Minibinder variants against the Thermoproteus PAE0736-like N-terminal domain-containing protein

The starting design is a 90-residue minibinder that rests its third, fourth and fifth helices against a mostly helical patch of the PAE0736-like N-terminal domain-containing protein from Thermoproteus.

Starting design: MSKAEEILKEAEKAIEKVEKTDDLEEAKKIAKELVEFIAKEVKTPNAERFVKLMEKRYTEAKDPKQVLDVVRFIKRMFEDEDFAKLMGLE

Target: MAVILATTIGGKEAAIARDLCDCLYGQGDTAVVCEPISPGVFYAKFSDKSVLDRCLSMKYFKAMIKRVELYDGVSDSAPSQGYSRARRVGKYIFIKF

This is the structural model for those sequences.
């Protein structure tokens, strides 16, 4: 499973996160988790990159999602080692190995 | 008129009706009618999954604005040609 960190219009992050996960789930990625983090920011855990890319390419998501960053994982604590990059956003730490 | 165009027209009617009501149960009835229309038009496994997901979403809505989000999302999805094809509309 992988994670994207996404930026939206502030105040819309909860609705857009749900819309994206419904798009992913509806197209067969049933293990998705999407949560708002802060104004204009949410994350999405996904398992099928091709399904994610299809959803993100839709006019609606292109218009509403400003920036997408790909990570290998998300947690509430920093791993002690074994990563090349970590970014804290809110209470979450996004990790790239 | 194609099935996709019929669905989009019905979705637009639903949006307009939900925008005009402040009654949650009336809004849910409008969303239910739209989702049932879609379920009759498209009977693929992908469409069945989508219909069930939309039913859950409007059923869980706590106010008419959340129902409006559902009917708008339906319209936005069927506006996408690849999504319509995935649902079985060609």
């Amino acid at each position: 499973m992988a994670v994207i960190l996404a930026t939206t219009i502030g105040g819309k992050e909860a609705a857009i996160a749900r819309d994206l996960c419904d798009c992913l789930y509806g197209q067969g990625d049933t293990a998705v988790v999407c949560e708002p983090i802060s104004p204009g920011v949410f994350y999405a855990k996904f398992s099928d990159k091709s399904v994610l890319d299809r959803c993100l390419s839709m006019k609606y998501f292109k218009a509403m999602i400003k920036r997408v960053e790909l990570y290998d994982g998300v947690s509430d604590s920093a791993p002690s080692q074994g990563y090349s990059r970590a970014r804290r956003v809110g209470k979450y730490i996004f990790i790239k190995f | 008129m194609s099935k996709a165009e019929e669905i989009l027209k019905e979705a637009e009617k639903a949006i307009e009706k939900v925008e005009k009501t402040d009654d949650l149960e009336e809004a849910k009835k409008i969303a239910k009618e739209l989702v049932e229309f879609i379920a009759k038009e498209v009977k693929t496994p992908n469409a069945e999954r989508f219909v069930k997901l939309m039913e859950k979403r409007y059923t869980e809505a706590k106010d008419p604005k959340q129902v409006l989000d559902v009917v708008r999302f339906i319209k936005r999805m069927f506006e996408d040609e690849d999504f319509a094809k995935l649902m079985g509309l060609e």

On binder helix 3, Arg57 forms salt bridges with target Asp19 and Asp22 while lying close to target Arg18, which pairs with binder Glu60. Binder Arg49 and Leu53 lean on target Tyr25. On helix 4, binder Phe73 covers the two target aspartates, Arg76 meets target Tyr60, and Met77 lies against target Cys23 and Met58. Binder Asp80, in a loop, also touches target Met58, and Leu86 on helix 5 reaches target Gln27.

Residues below belong to the binder unless marked as the target's. All structures and effects on binding are computed estimates, with no experimental test behind them.

1. R49A/R57Y/F73L/L86M is predicted to be strongly deleterious relative to the starting design. The variant has no reliable modelled placement on the target. Losing the Arg57 salt bridges is a plausible cause, but the four mutations cannot be separated.

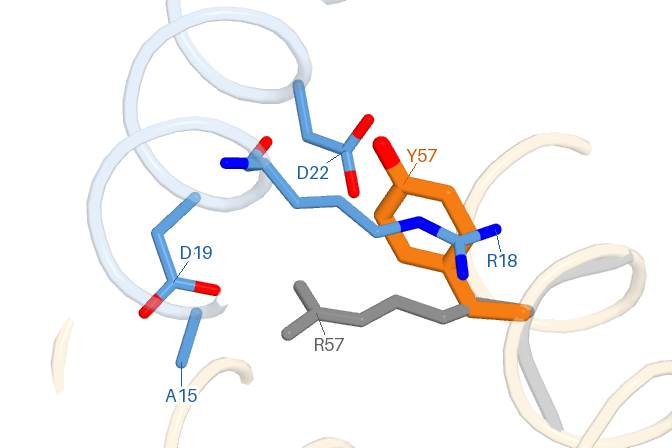
R57Y laid onto the earlier design's pose near target Ala15, Arg18, Asp19 and Asp22, with the old side chain gray, the new one orange and target residues blue. In every panel, a dashed line is a polar contact in that particular model; the text goes by what most predictions agree on, which may be fewer bonds.

2. R76H is predicted to be strongly beneficial, and this variant becomes the current lead. Both side chains lie against target Tyr60, so the contacts alone do not explain the gain. A compact, largely neutral ring may suit the tyrosine better than a long, flexible cation.

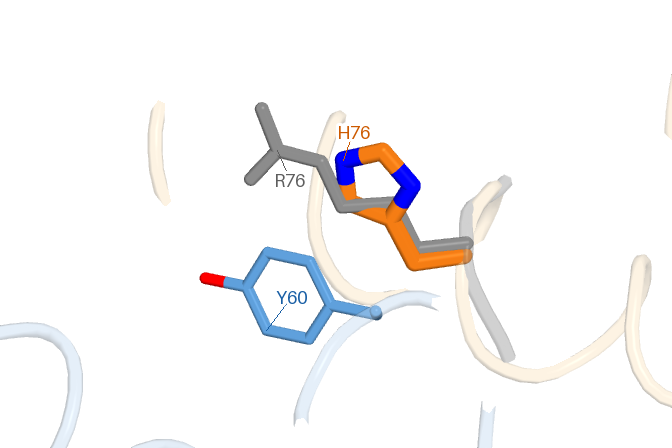
R76H beside target Tyr60.

3. E60M/F73Y is predicted to be strongly deleterious. Tyr73 gains hydrogen bonds to the backbone of target Asp19 and Cys23, while Met77 shifts from target Cys23 to Tyr60. Uncharged Met60 gives up the salt bridge to target Arg18, a loss that may outweigh the new bonds, although the added hydroxyl could itself be unfavorable.

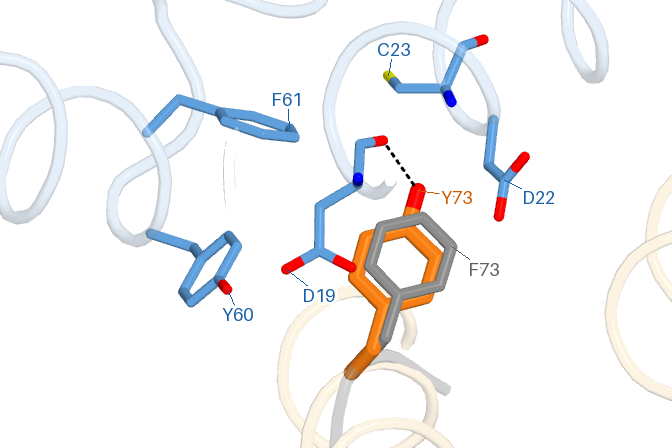
F73Y with target Asp19, Asp22, Cys23, Tyr60 and Phe61.

4. L86S/M87Q is predicted to be beneficial, and both mutations join R76H in the current lead. Ser86 keeps the leucine's contact with target Gln27. Where Met87 only grazes target Gly26, Gln87 hydrogen-bonds to its backbone. Asn46 and Phe50 also settle against that glycine, and Asn46 reaches target Gln27, while Phe73 leaves target Cys23. Polar side chains may fit this edge better, though neither mutation is tested alone.

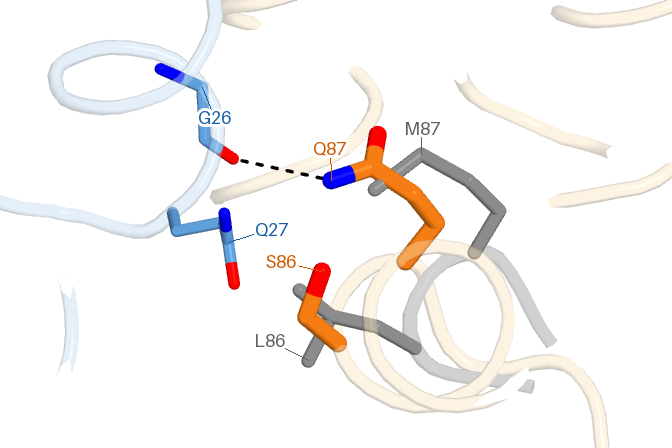
L86S/M87Q beside target Gly26 and Gln27.

5. The variant N46S/R57Y/F73T/D80Q is predicted to be highly deleterious. No dependable arrangement of the complex emerges. Both the Arg57 charge and the Phe73 ring disappear from beside target Asp19 and Asp22, which may be the main cost, though the other mutations also alter contact residues.

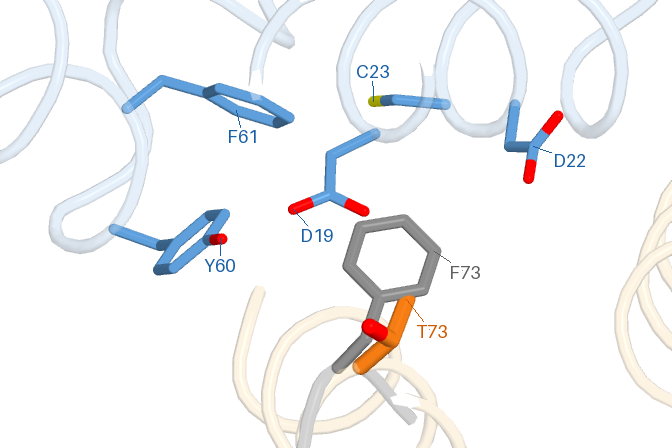
F73T laid onto the earlier design's pose, with target Asp19, Asp22, Cys23, Tyr60 and Phe61.

6. The charge reversal R57E is predicted to be deleterious. Glu57 forms a salt bridge with target Arg18, but Glu60 loses its own, and the new carboxylate sits near target Asp19 and Asp22. Repulsion probably replaces attraction there, and a new hydrogen bond from Arg49 to the backbone of target Tyr25 does not make up the difference.

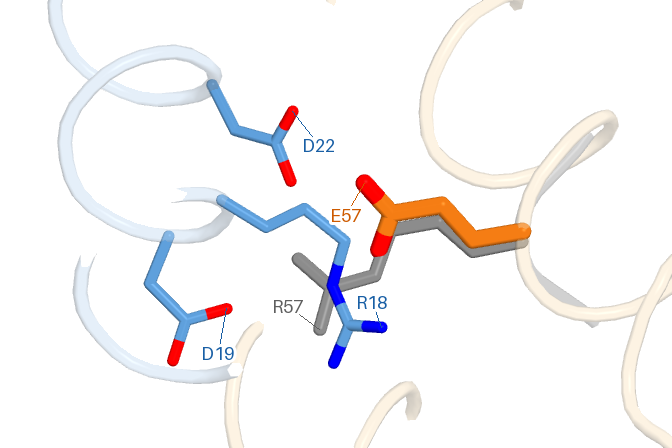
R57E with target Arg18, Asp19 and Asp22.

7. L53I/R57K/D80Y/F83W is predicted to be strongly deleterious. The binder's position becomes uncertain, so new contacts cannot be assigned. Lys57 keeps the positive charge, but that is not enough alongside an altered side chain by target Asp22 and Tyr25 and bulkier ones by target Met58 and Gln27.

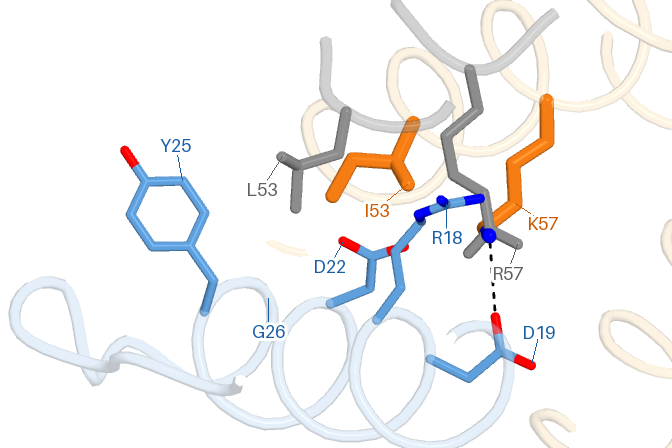
R57K and L53I with target Arg18, Asp19, Asp22, Tyr25 and Gly26.

8. For F73A/Q87M, the predicted effect is strongly deleterious. Phe73 spans target Asp19, Asp22 and Tyr60, whereas alanine scarcely reaches the first of these. Met87 touches target Gly26 without the glutamine's backbone hydrogen bond, and Phe50 loses that glycine. Lost packing and lost hydrogen bonding may both contribute.

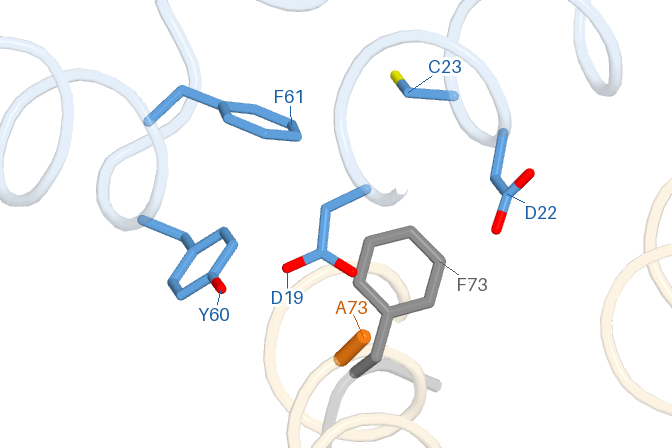
F73A with target Asp19, Asp22, Cys23, Tyr60 and Phe61.

9. R57L is predicted to be highly deleterious. The binder adopts a different orientation, with Leu57 against target Met58 and Tyr60. Leucine cannot form salt bridges with target Asp19 and Asp22, which suggests that the arginine helps set how the binder sits.

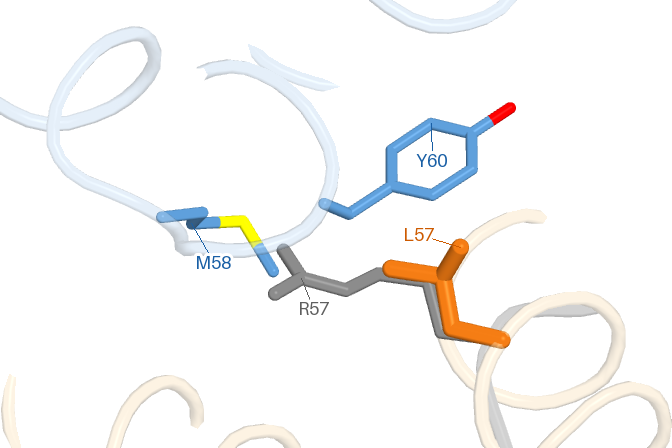
R57L near target Met58 and Tyr60, with the old binder laid onto the new pose.

10. F73K/Q87G is predicted to be strongly deleterious. Lys73 forms salt bridges with target Asp19 and Asp22 but comes close to target Arg18. Meanwhile Arg57 loses its bridge to target Asp19, and Glu60 its bridge to target Arg18, so the added cation seems to compete with the existing network. Gly87 also gives up the hydrogen bond to target Gly26.

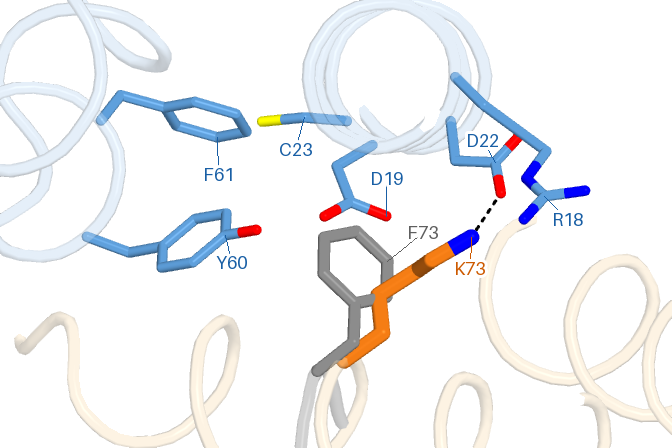
F73K with target Arg18, Asp19, Asp22, Cys23, Tyr60 and Phe61.

11. On its own, F73V is predicted to be strongly deleterious. Valine keeps contact with target Asp19 but falls short of target Asp22 and Tyr60. Hydrophobic character alone appears insufficient at this helix 4 position, where the breadth of the phenyl ring probably matters.

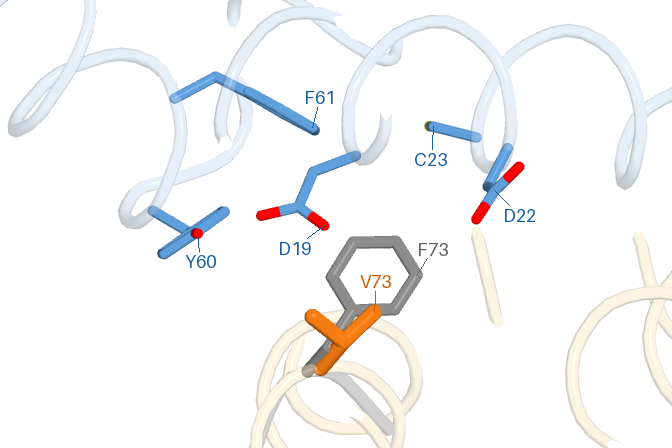
F73V with target Asp19, Asp22, Cys23, Tyr60 and Phe61.

12. L53P/K56Q/R57I/F83L is predicted to be severely deleterious. The modelled complex is too uncertain to read contacts from. Proline may distort helix 3 where it meets target Asp22 and Tyr25, and isoleucine cannot replace the Arg57 salt bridges, but neither effect is isolated.

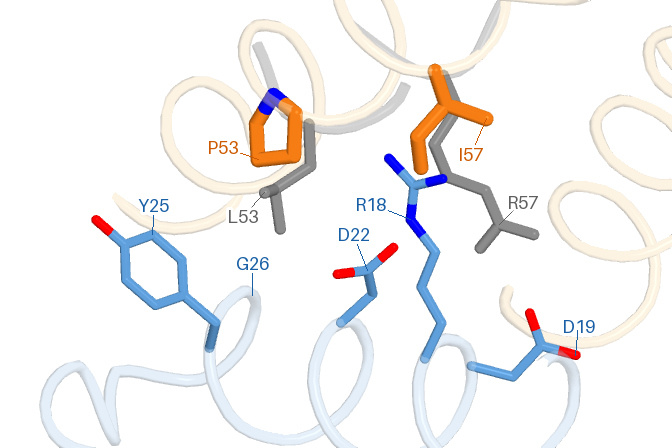
R57I and L53P laid onto the earlier design's pose, with target Arg18, Asp19, Asp22, Tyr25 and Gly26.

13. The combination N46S/F50Q/K56E/F73K is predicted to be strongly deleterious. The binder finds no well-defined seat. The variant changes Asn46 and Phe50, both against target Gly26, and removes the Phe73 ring, so it may weaken two parts of the interface at once.

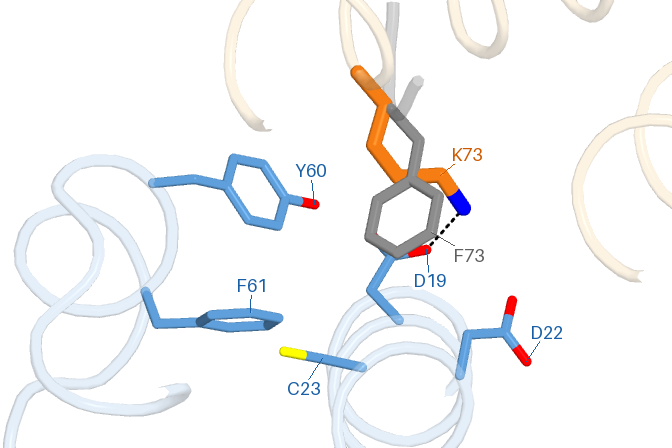
F73K with target Asp19, Asp22, Cys23, Tyr60 and Phe61.

14. R49Q is predicted to be strongly deleterious. Arg49 rests on target Tyr25, while glutamine only brushes that residue and target Gly26. Asn46 also loses target Gly26 and Gln27, and Phe50 loses the glycine, suggesting that this end of helix 3 loosens as a whole.

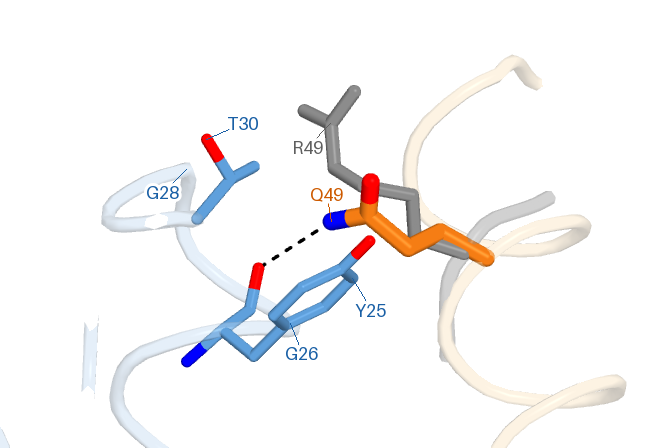
R49Q with target Tyr25, Gly26, Gly28 and Thr30.

15. K75R/H76K is predicted to be deleterious. Position 75 has no lasting target contact with either side chain, and Lys76 meets target Tyr60 as histidine does. The contacts leave the result unexplained, though it fits the preference for a ring over a long cation suggested by variant 2.

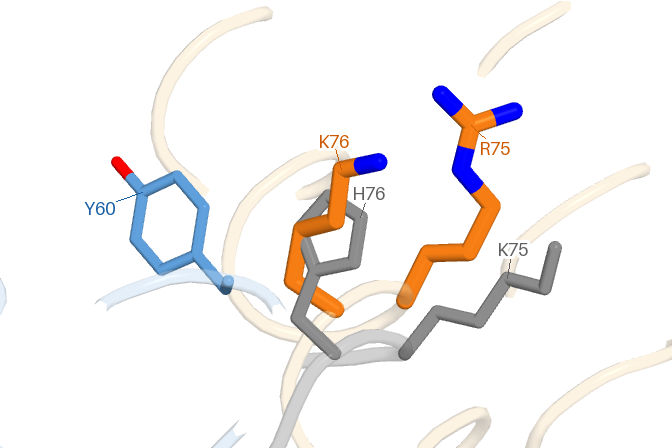
H76K and K75R with target Tyr60.

16. For N46Y/Q87Y, the prediction is strongly deleterious. Tyr46 keeps target Gln27 but loses target Gly26, and Tyr87 only skims both, without the backbone hydrogen bond. Ser86 gains a hydrogen bond to target Gln27, but Phe50 leaves target Gly26 and Met77 leaves target Cys23 and Phe61. The two rings may be too bulky for this edge.

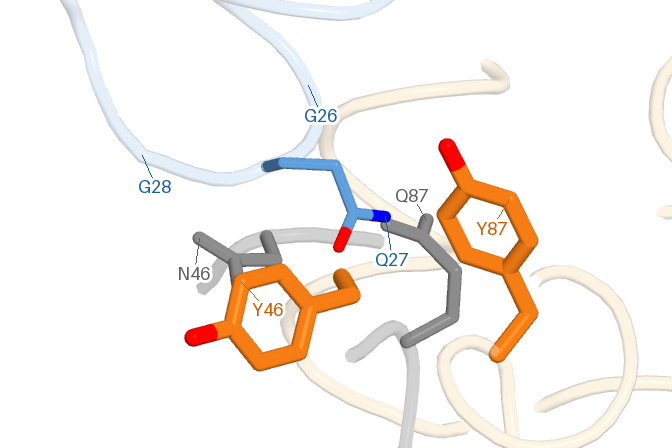
N46Y/Q87Y with target Gly26, Gln27 and Gly28.

17. V42A/P45E/R49N/L53V is predicted to be beneficial, and all four mutations enter the current lead. Asn49 still lies against target Tyr25, and Val53 against target Asp22 and Tyr25, while positions 42 and 45 make no persistent target contact before or after. These unchanged partners do not reveal the source of the gain. In this setting position 49 evidently needs no charge, so keeping the tyrosine contact, which fades in variant 14, may matter more.

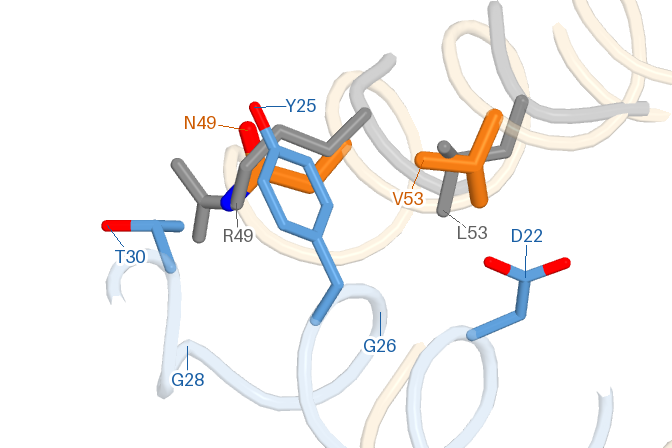
R49N and L53V with target Asp22, Tyr25, Gly26, Gly28 and Thr30.

18. R57H/M77L/D80E/F83H is predicted to be highly deleterious. His57 offers a hydrogen bond to target Asp22 in place of the salt bridges. Met77 reaches target Cys23, Met58, Tyr60 and Phe61, but branched Leu77 retains only the cysteine. Position 83 moves from target Gln27 to Met58, and Glu80 gains a hydrogen bond to the backbone of target Lys59. The losses at 57 and 77 are plausible causes, though neither is isolated.

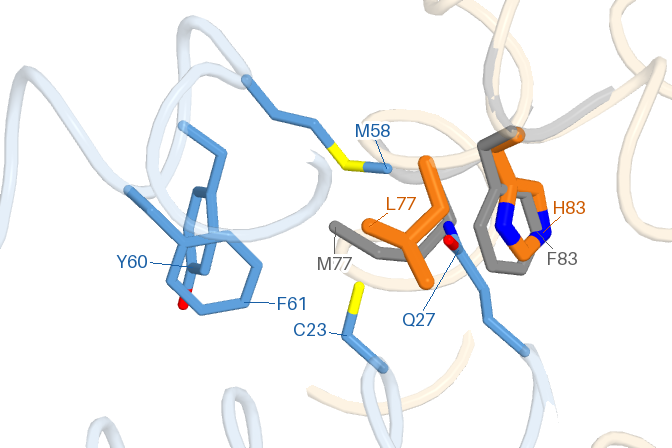
M77L and F83H with target Cys23, Gln27, Met58, Tyr60 and Phe61.

19. H76S/F83Y is predicted to be deleterious. Ser76 still touches target Tyr60, and Tyr83 adds target Cys23 and Met58 to the existing contact with target Gln27. Serine may offer the target tyrosine too little surface, or the Tyr83 hydroxyl may be costly to bury, but the contacts do not settle this.

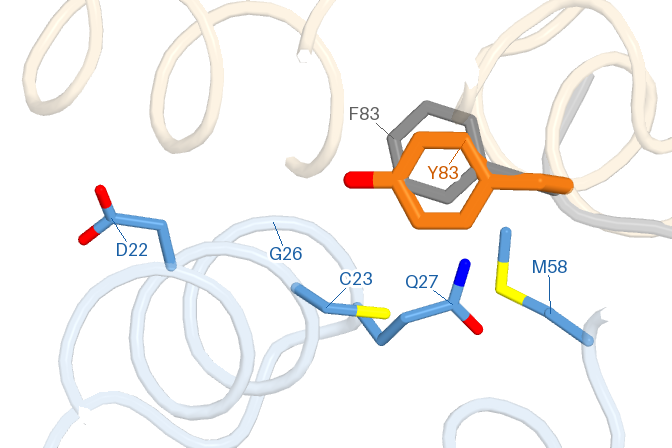
F83Y with target Asp22, Cys23, Gly26, Gln27 and Met58.

The best design overall is variant 17, which carries V42A/P45E/R49N/L53V/R76H/L86S/M87Q. Together these mutations are predicted to be strongly beneficial relative to the start, and the interface is modelled with confidence.

Final design: MSKAEEILKEAEKAIEKVEKTDDLEEAKKIAKELVEFIAKEAKTENAENFVKVMEKRYTEAKDPKQVLDVVRFIKHMFEDEDFAKSQGLE

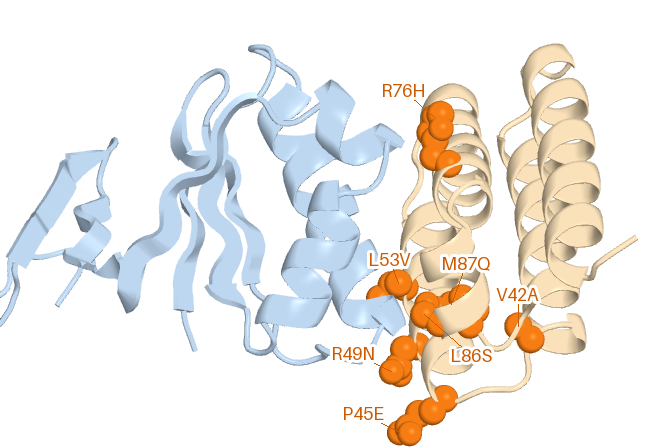
The whole final complex, with the target pale blue, the binder pale orange and side chains that differ from the start as orange spheres.

The predictions favor a binder that matches the target's charged helix, with Arg57 facing target Asp19 and Asp22 and Glu60 facing target Arg18. Beside these, they favor a phenyl ring at 73 spanning the aspartates and target Tyr60, and histidine at 76 against that tyrosine. A flexible methionine at 77 reaches across target Cys23, Met58, Tyr60 and Phe61, though its contribution, like that of Glu60, is never tested alone.

Around target Tyr25, Gly26 and Gln27, the predictions favor a close fit from mostly modest side chains: Asn49 and Val53 on the tyrosine, Asn46 and Phe50 on the glycine, Ser86 on the glutamine, and Gln87 hydrogen-bonded to the glycine backbone. Most of this evidence comes from combined mutations. The changes to avoid, by the same predictions, are replacing Arg57, shrinking or charging Phe73, and placing a long cation at 76, glutamine at 49, or tyrosines at both 46 and 87.